The starting design is a 92-residue helical minibinder that lays its third helix across a DUF5085 family protein from Streptococcus.

Target sequence: MDYIVAQGVTNEDIFEARNIIRKRKYFHVSQMREELADFVMAVEKSGGHPAGPLVYSLNNVPQGGYMDIEFFLPLEEDDIEIEGMRFSSYFELTNVIMASVDHDYENLTKEAYARLLWTLEQNHQNQNTPFYHVLTTEGDGRVTVLLGHAY

Starting binder: MSEFSDEDDEEFLEELRRKLREFLRKVKRGDHTKEDFEDLFDFLSSKKGIDVSSAGNSLIILFLIAFLFGEIDKELLEELIEAVRKRLEERR

A model of the two together, with the target as the first chain:
Amino acid sequence: MDYIVAQGVTNEDIFEARNIIRKRKYFHVSQMREELADFVMAVEKSGGHPAGPLVYSLNNVPQGGYMDIEFFLPLEEDDIEIEGMRFSSYFELTNVIMASVDHDYENLTKEAYARLLWTLEQNHQNQNTPFYHVLTTEGDGRVTVLLGHAY
Amino acid sequence: MSEFSDEDDEEFLEELRRKLREFLRKVKRGDHTKEDFEDLFDFLSSKKGIDVSSAGNSLIILFLIAFLFGEIDKELLEELIEAVRKRLEERR
């Protein structure tokens, strides 16, 4: 039986990145813009050179708007240490489905989640990872929401 | 004492936040100029340990964040990214 996807959902074999600086933080959704910007500025202050898109994962079901977020940024450096952050030489997700959002990010991100979850349900799969959000200039700015899946 | 170095870094970050907010406020009003962009770029590049290329890449990401949260539109995002790329090519 063929794999069934919702409209706008695609699947990929892998999403990967190298030399990732990461930081996990718990905060209210109203702070999201500032927290994303602060992460980037802190990496820049510490001498890190961005080498790929900014990524964040949502690691909880928010209550009262509070989110458990992990930020990821691929760097050129393979040996940097930044206070309050962790470094990983390699990161990958396999068996990935994804949906992209290029406008109305608050509302359409929620719709992307629904389409990804519906796709899992149609294929009798389980979500193996949190939702990852890849911020890219592709198409003059978009967010690609992705997750790993398995049977 | 290590706190003096940390305090200087905190002051830089606070000033960067302030300059970025002010720049984006001018953008929303339609009041921003090329000189406003260059001032922001030069400020970020002025920090010891930050080279011009790293400053440019970080600004692109920061502008993308602003776009995603509705502070600038897609046309302006494209203009700002191109301005960064052009300045990086001039500094080669």
């Amino acid at each position: 039986m063929d794999y069934i996807v919702a409209q706008g959902v695609t699947n990929e074999d892998i999403f990967e990145a190298r030399n990732i600086i990461r930081k996990r933080k718990y905060f209210h959704v109203s702070q999201m813009r500032e927290e994303l910007a602060d992460f980037v500025m802190a990496v820049e202050k510490s001498g890190g050179h961005p080498a790929g898109p900014l990524v964040y994962s949502l690691n909880n079901v928010p209550q009262g708007g509070y989110m458990d977020i992990e930020f990821f940024l691929p760097l050129e450096e393979d040996d940097i240490e930044i206070e309050g952050m962790r470094f990983s030489s390699y990161f990958e997700l396999t068996n990935v489905i994804m949906a992209s959002v290029d406008h109305d990010y608050e509302n359409l991100t929620k719709e992307a989640y629904a389409r990804l979850l519906w796709t899992l349900e149609q294929n009798h799969q389980n979500q193996n990872t949190p939702f990852y959000h890849v911020l890219t200039t592709e198409g003059d700015g978009r967010v690609t929401v992705l997750l790993g899946h398995a049977y | 004492m290590s706190e003096f170095s940390d305090e200087d870094d905190e002051e830089f970050l606070e000033e960067l936040r302030r300059k970025l907010r002010e720049f984006l406020r001018k953008v929303k009003r339609g009041d921003h100029t090329k000189e406003d962009f260059e001032d922001l770029f030069d400020f970020l590049s002025s920090k010891k340990g930050i080279d011009v290329s790293s400053a440019g890449n970080s600004l692109i990401i920061l502008f993308l964040i602003a776009f995603l949260f509705g502070e600038i539109d897609k046309e302006l995002l494209e203009e700002l990214i191109e301005a960064v790329r052009k300045r990086l090519e001039e500094r080669r």

Along that helix, Ile61, Leu62, Ile65 and Phe69 cover a hydrophobic target patch that includes Leu36, Val40, Met41 and Leu54. Binder Ser54 and Ser58 hydrogen-bond to target Glu44, while the binder's first helix leans on target Met41 and Lys45. All structures and binding effects here come from evaluating computer-built complexes, with nothing measured.

What happens with R21M, I50M and S58R together, when binder Arg21 grazes target Glu34, Ile50 rests on target Glu44, and Ser58 hydrogen-bonds to that same Glu44?

The predicted effect is strongly negative, and no reliable binding arrangement emerges. Arginine may be too bulky for the serine's place, though the other replacements could share the blame. The starting sequence remains the working design, the best so far and the basis for the next mutant.

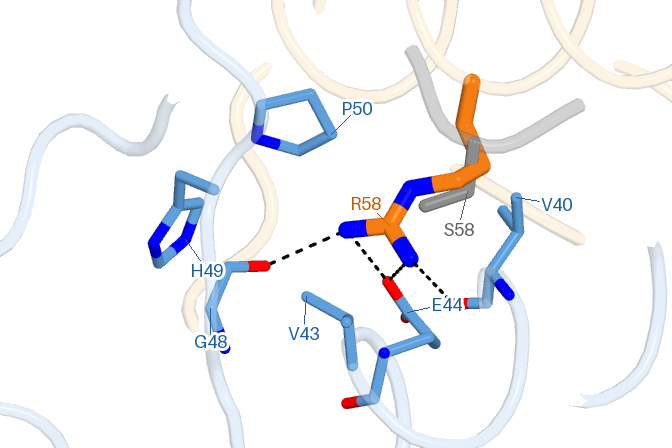
S58R is shown near target Val40, Glu44 and Pro50, with the old side chain gray, the new one orange and target residues blue. Throughout, dashed lines are the polar contacts of just the one model drawn; only those that persist from model to model count as bonds in the text.

Binder Ile61 nestles against target Val40, Pro50 and Leu54, and binder Glu71 forms a salt bridge with target Arg33. How does I61L with E71D fare?

It is predicted to bind far worse and cannot be placed with confidence. Both replacements preserve chemical character but alter geometry: leucine branches differently, and aspartate has less reach. Either could spoil a close fit.

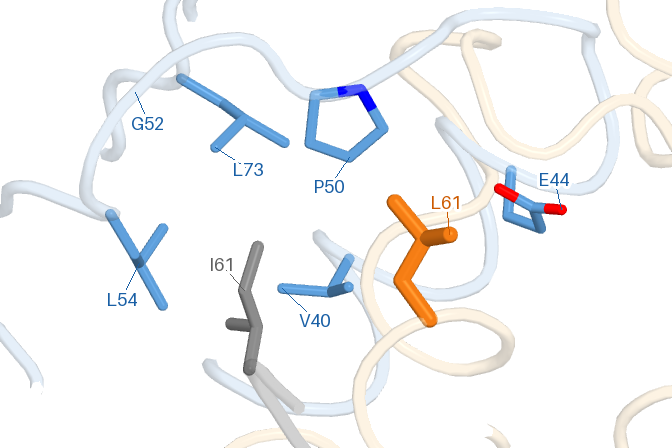
I61L is overlaid on the earlier design's pose, among target Val40, Pro50 and Leu54.

What does N57R do on the third helix, where Asn57 only brushes target Pro50?

Predicted affinity increases, and N57R joins the working design. The arginine lies against target Pro50, hydrogen-bonds to its backbone and makes a salt bridge with target Glu76. Its length and positive charge probably let it use partners that asparagine cannot reach.

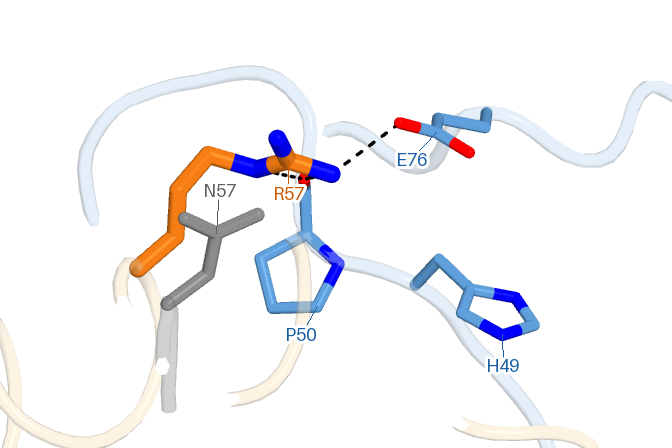
N57R appears with target His49, Pro50 and Glu76.

Binder Leu68 touches target Tyr105, Leu135 and Val143, while Lys86, on the binder's fourth helix, has no lasting target contact. What follows from L68N with K86R?

The modelled interface improves, and both replacements are kept. Asn68 retains only the contact with target Tyr105, Arg86 stays out of the interface, and binder Arg21 comes near the similarly charged target Arg33. These contacts do not explain the gain, and neither replacement can be credited alone.

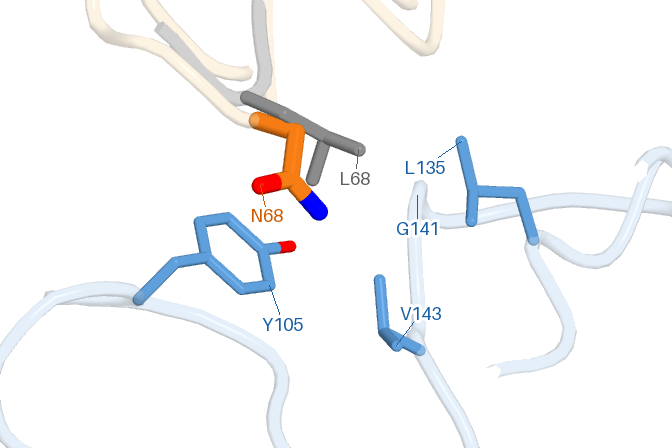
L68N is shown beside target Tyr105, Leu135 and Val143.

Phe37, on the binder's second helix, makes no consistent contact with the target. What is the effect of F37K?

Predicted affinity decreases, so the mutant is set aside. Lys37 does not engage the target either, but the first helix loses packing against target Met41 and Lys45. Exchanging an aromatic ring for a charge may alter how the binder's helices sit together.

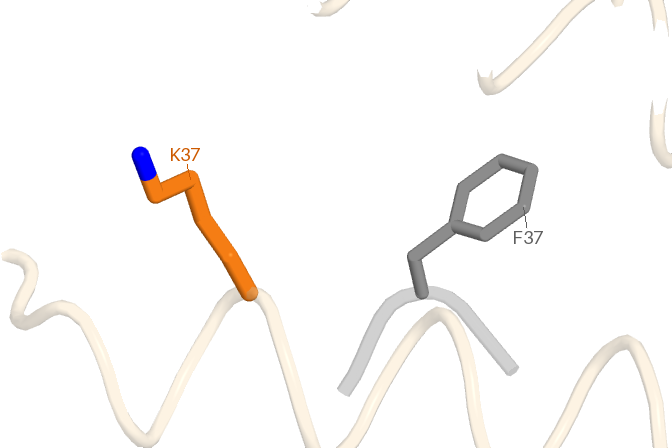
F37K is shown with the old binder overlaid on the new pose and no target residue close enough to draw.

How does F67V fare, given that binder Phe67 lies against target Tyr105 and Gly141 in the working design?

The modelled interface deteriorates sharply. Valine only skims those residues and target Asp140, and the binder shifts, gaining some contacts but losing first-helix packing on target Met41 and Lys45. The larger ring probably helps seat this end of the third helix.

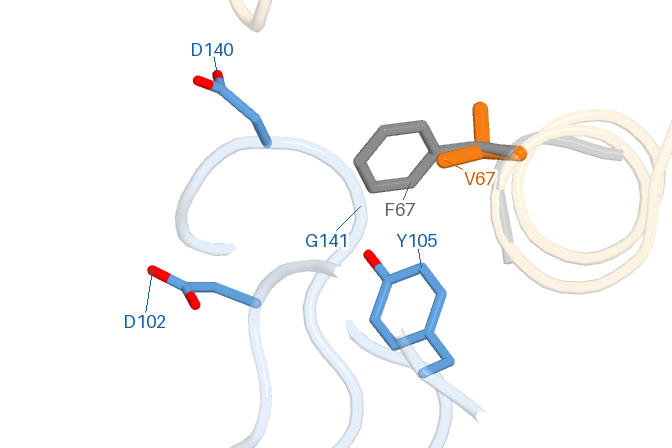
F67V appears near target Tyr105, Asp140 and Gly141.

Leu77, on the binder's fourth helix, lightly touches target Asp140 and Gly141. What comes of L77V?

This mutant is predicted to bind much worse. Val77 has no lasting target contact, and the binder again shifts, loosening its first helix and bringing its Asp51 near the negatively charged target Glu76. Leucine may matter more for supporting the binder's shape than for touching the target.

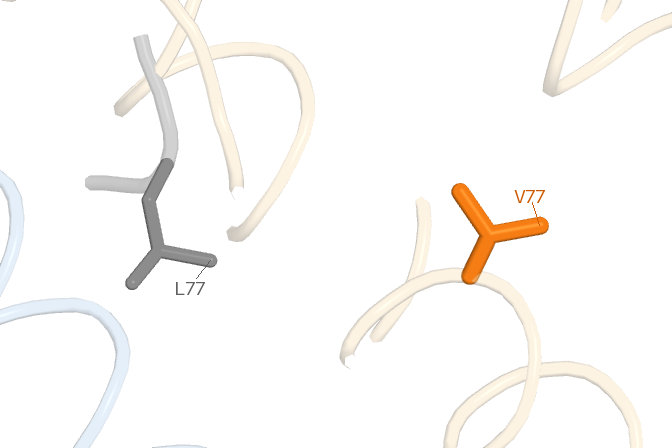
L77V is shown with the old binder superimposed on the new pose and no target residue within drawing range.

Binder Leu64 now rests on target Thr137, while binder Phe37 remains outside the interface. What if F37K is paired with L64F?

The predicted effect is negative. Phe64 touches target Gly141 as well as Thr137, but binder Phe12, Leu16 and Ile50 lose their respective contacts with target Lys45, Met41 and Glu44. The first-helix losses resemble those with F37K alone, suggesting that the added ring does not offset them.

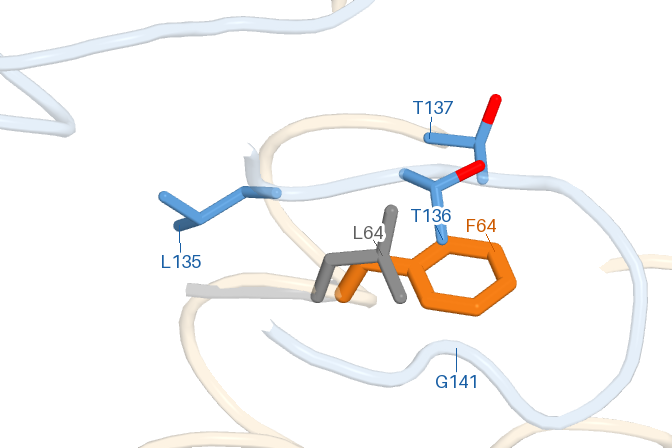
L64F is shown with target Leu135, Thr136, Thr137 and Gly141.

Asp9, on the binder's first helix, sits against target Lys45. What does D9S change?

Predicted binding is essentially unchanged, and the working design keeps its aspartate. Serine touches the same lysine, so a negative charge seems unnecessary here.

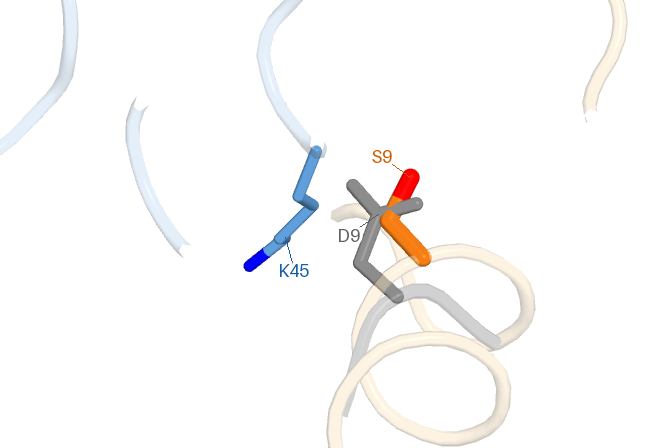
D9S appears beside target Lys45.

What happens when L64F, at the leucine touching target Thr137, comes with R87L, at a fourth-helix arginine with no regular target contact?

The pair is predicted to bind worse. Phe64 spreads over target Thr136, Thr137 and Gly141, while Leu87 stays clear of the target and binder Arg57 loses its packing on target Pro50. Removing a charged, possibly exposed side chain may cost more than the ring contributes.

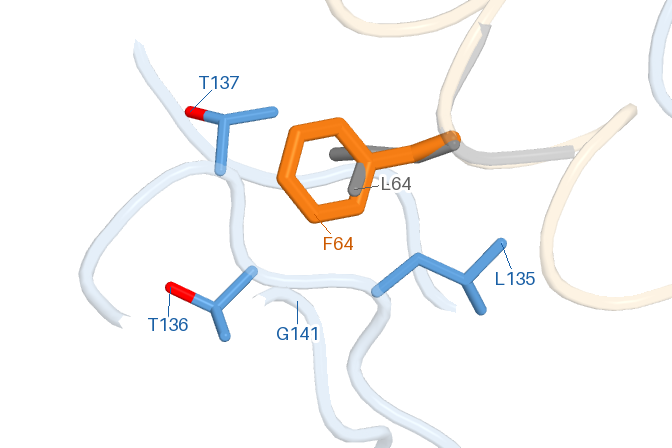
L64F is drawn against target Thr136, Thr137 and Gly141.

Binder Ser58 lies against target Glu44 and hydrogen-bonds to it. How does S58L fare on its own?

Predicted affinity decreases steeply, with no dependable placement of the binder. Leucine removes the hydroxyl and adds bulk. Together with the earlier mutant containing S58R, this suggests a site suited to a small hydrogen-bond donor.

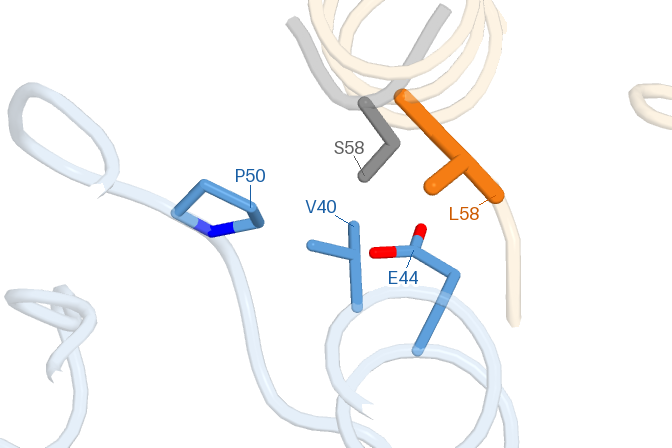
S58L is shown near target Val40, Glu44 and Pro50.

Ala83, on the binder's fourth helix, has no stable target contact, and binder Leu64 still touches target Thr137. What results from L64F with A83E?

The predicted effect is about neutral, so the working design stands. Phe64 again covers target Thr136, Thr137 and Gly141, and Glu83 finds no target partner. New contacts, such as binder Ile60 on target Thr137, may be balanced by losses, such as binder Phe67 on target Tyr105.

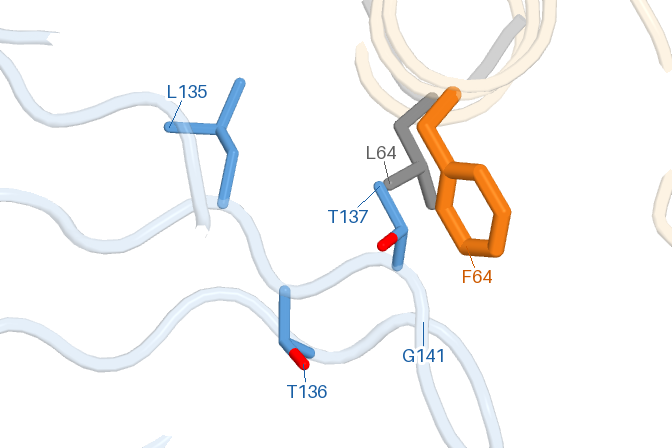
L64F appears alongside target Leu135, Thr136, Thr137 and Gly141.

What does S54M do, given that binder Ser54 hydrogen-bonds to target Glu44 and touches target His49?

The modelled interface deteriorates. Methionine reaches across target Glu44, Gly47, Gly48 and His49, but the hydrogen bond is gone. Broader contact appears to be a poor exchange for a hydroxyl paired with a carboxylate.

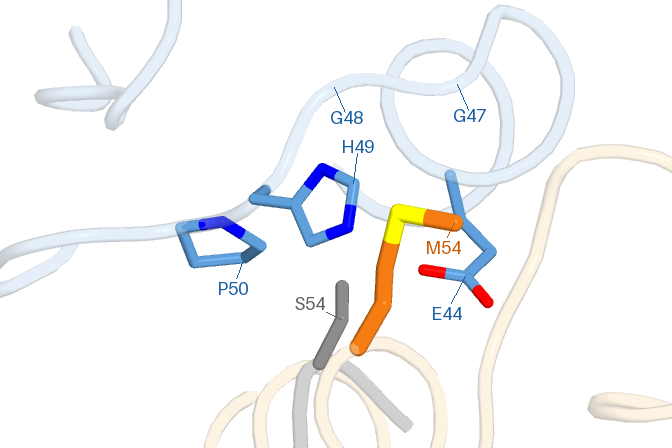
S54M is shown with target Glu44, Gly47, Gly48 and His49.

Of binder Phe37, Leu64 and Ala83, only the leucine regularly touches the target, at Thr137. How do F37K, L64F and A83E behave together?

This mutant is predicted to bind better, and all three replacements enter the working design. Phe64 contacts target Thr137 and Gly141, while Lys37 and Glu83 remain outside the interface. The first helix trades contacts: Phe12 and Leu16 lose packing, but Leu13 reaches target Glu44, Arg17 meets target Ala37, and Arg21 leaves target Arg33 for a salt bridge with target Asp38.

That better charge pairing may contribute to the gain. Since F37K is unfavorable alone or with L64F, and L64F with A83E is neutral, the benefit seems to depend on the combination.

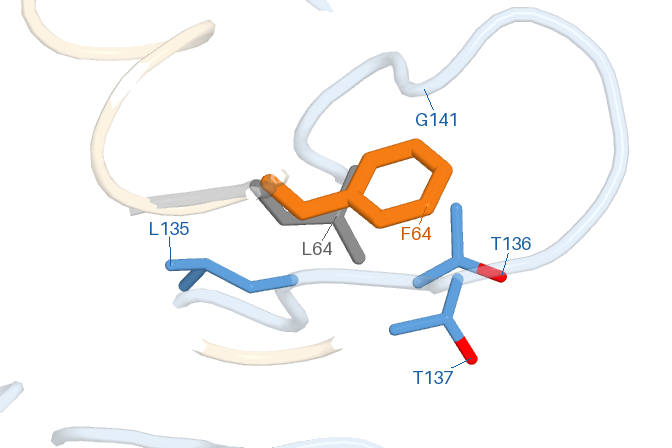
L64F is pictured near target Thr137 and Gly141.

On the binder's third helix, Ile60 now rests on target Thr137, and Ala66 has no persistent target contact. What is the effect of I60K with A66M?

Predicted affinity decreases greatly. Lys60 hardly reaches the threonine, Met66 finds no target partner, and salt bridges are lost from binder Arg17 to target Glu34 and from binder Arg21 to target Asp38. Lysine may pack poorly, or methionine may crowd the binder's own helices; the two cannot be separated here.

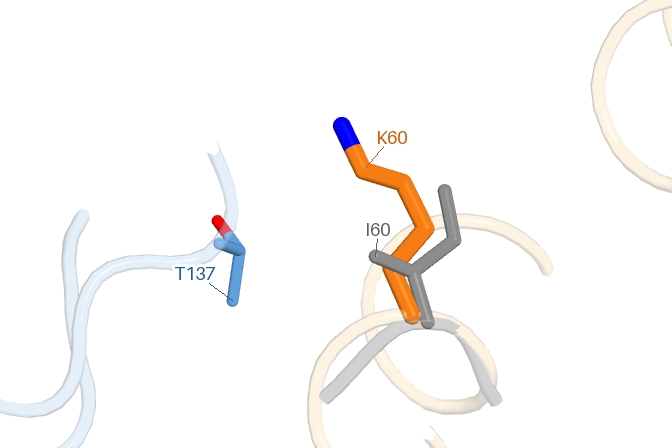
I60K appears beside target Thr137.

Binder Arg87 still has no regular contact with the target. What does R87L do by itself?

The predicted effect is severely negative, leaving no trustworthy pose. Target contacts do not account for this. Both mutants containing R87L lose ground, so the arginine may support the binder's own structure.

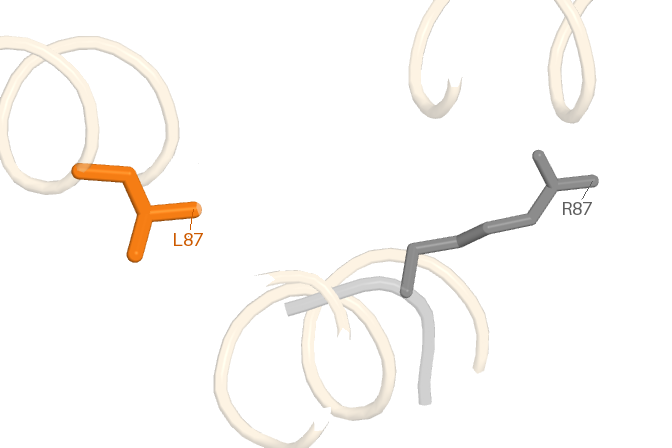
R87L is overlaid on the earlier design's pose, with no target residue near enough to draw.

What follows from I61K, where binder Ile61 fits against target Val40, Pro50 and Leu54?

The mutant is predicted to bind far worse, and its position on the target becomes uncertain. Burying a charge among these nonpolar side chains is probably costly, and lysine also lacks isoleucine's compact, branched shape.

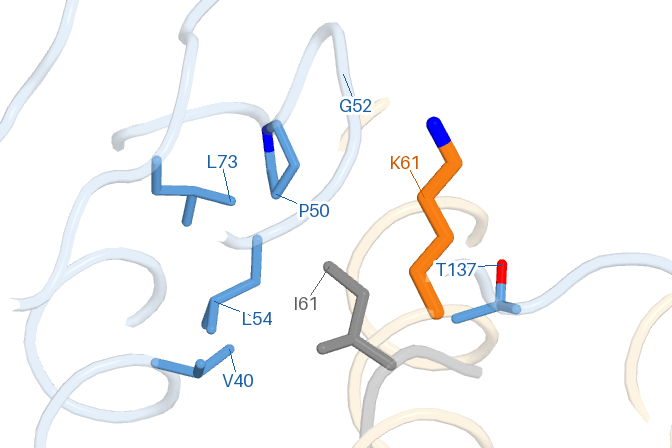
I61K is shown among target Val40, Pro50, Leu54 and Leu73.

The best design overall carries F37K, N57R, L64F, L68N, A83E and K86R. It is predicted to bind far better than the starting design, and its interface is modelled with confidence.

Final binder: MSEFSDEDDEEFLEELRRKLREFLRKVKRGDHTKEDKEDLFDFLSSKKGIDVSSAGRSLIILFFIAFNFGEIDKELLEELIEEVRRRLEERR

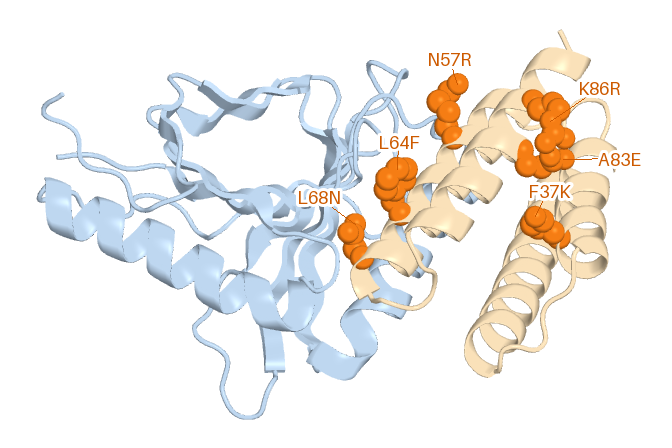
The final complex shows the target in pale blue and the binder in pale orange, with side chains that differ from the start as orange spheres.

Against this target, the predictions favor a hydrophobic helix face bordered by well-placed polar groups. Binder Ile61, Leu62, Ile65 and Phe69 cover the patch around target Leu36, Val40 and Leu54, although only position 61 among them is varied, and both mutants lacking its isoleucine fare badly. Binder position 67 favors phenylalanine over valine, whereas 64 accepts leucine or phenylalanine and 68 can be polar.

At the edges, the predictions favor small hydrogen-bond donors at binder positions 54 and 58 for target Glu44, and a long, positive side chain at 57 for target Glu76 and the backbone of target Pro50. The best model also pairs binder Arg17 and Arg21 with target Glu34 and Asp38, and binder Glu71 with target Arg33. The predictions argue against bulk in place of the two serines, charge at binder position 61, and treating binder Leu77 or Arg87 as freely replaceable because they make little or no contact with the target.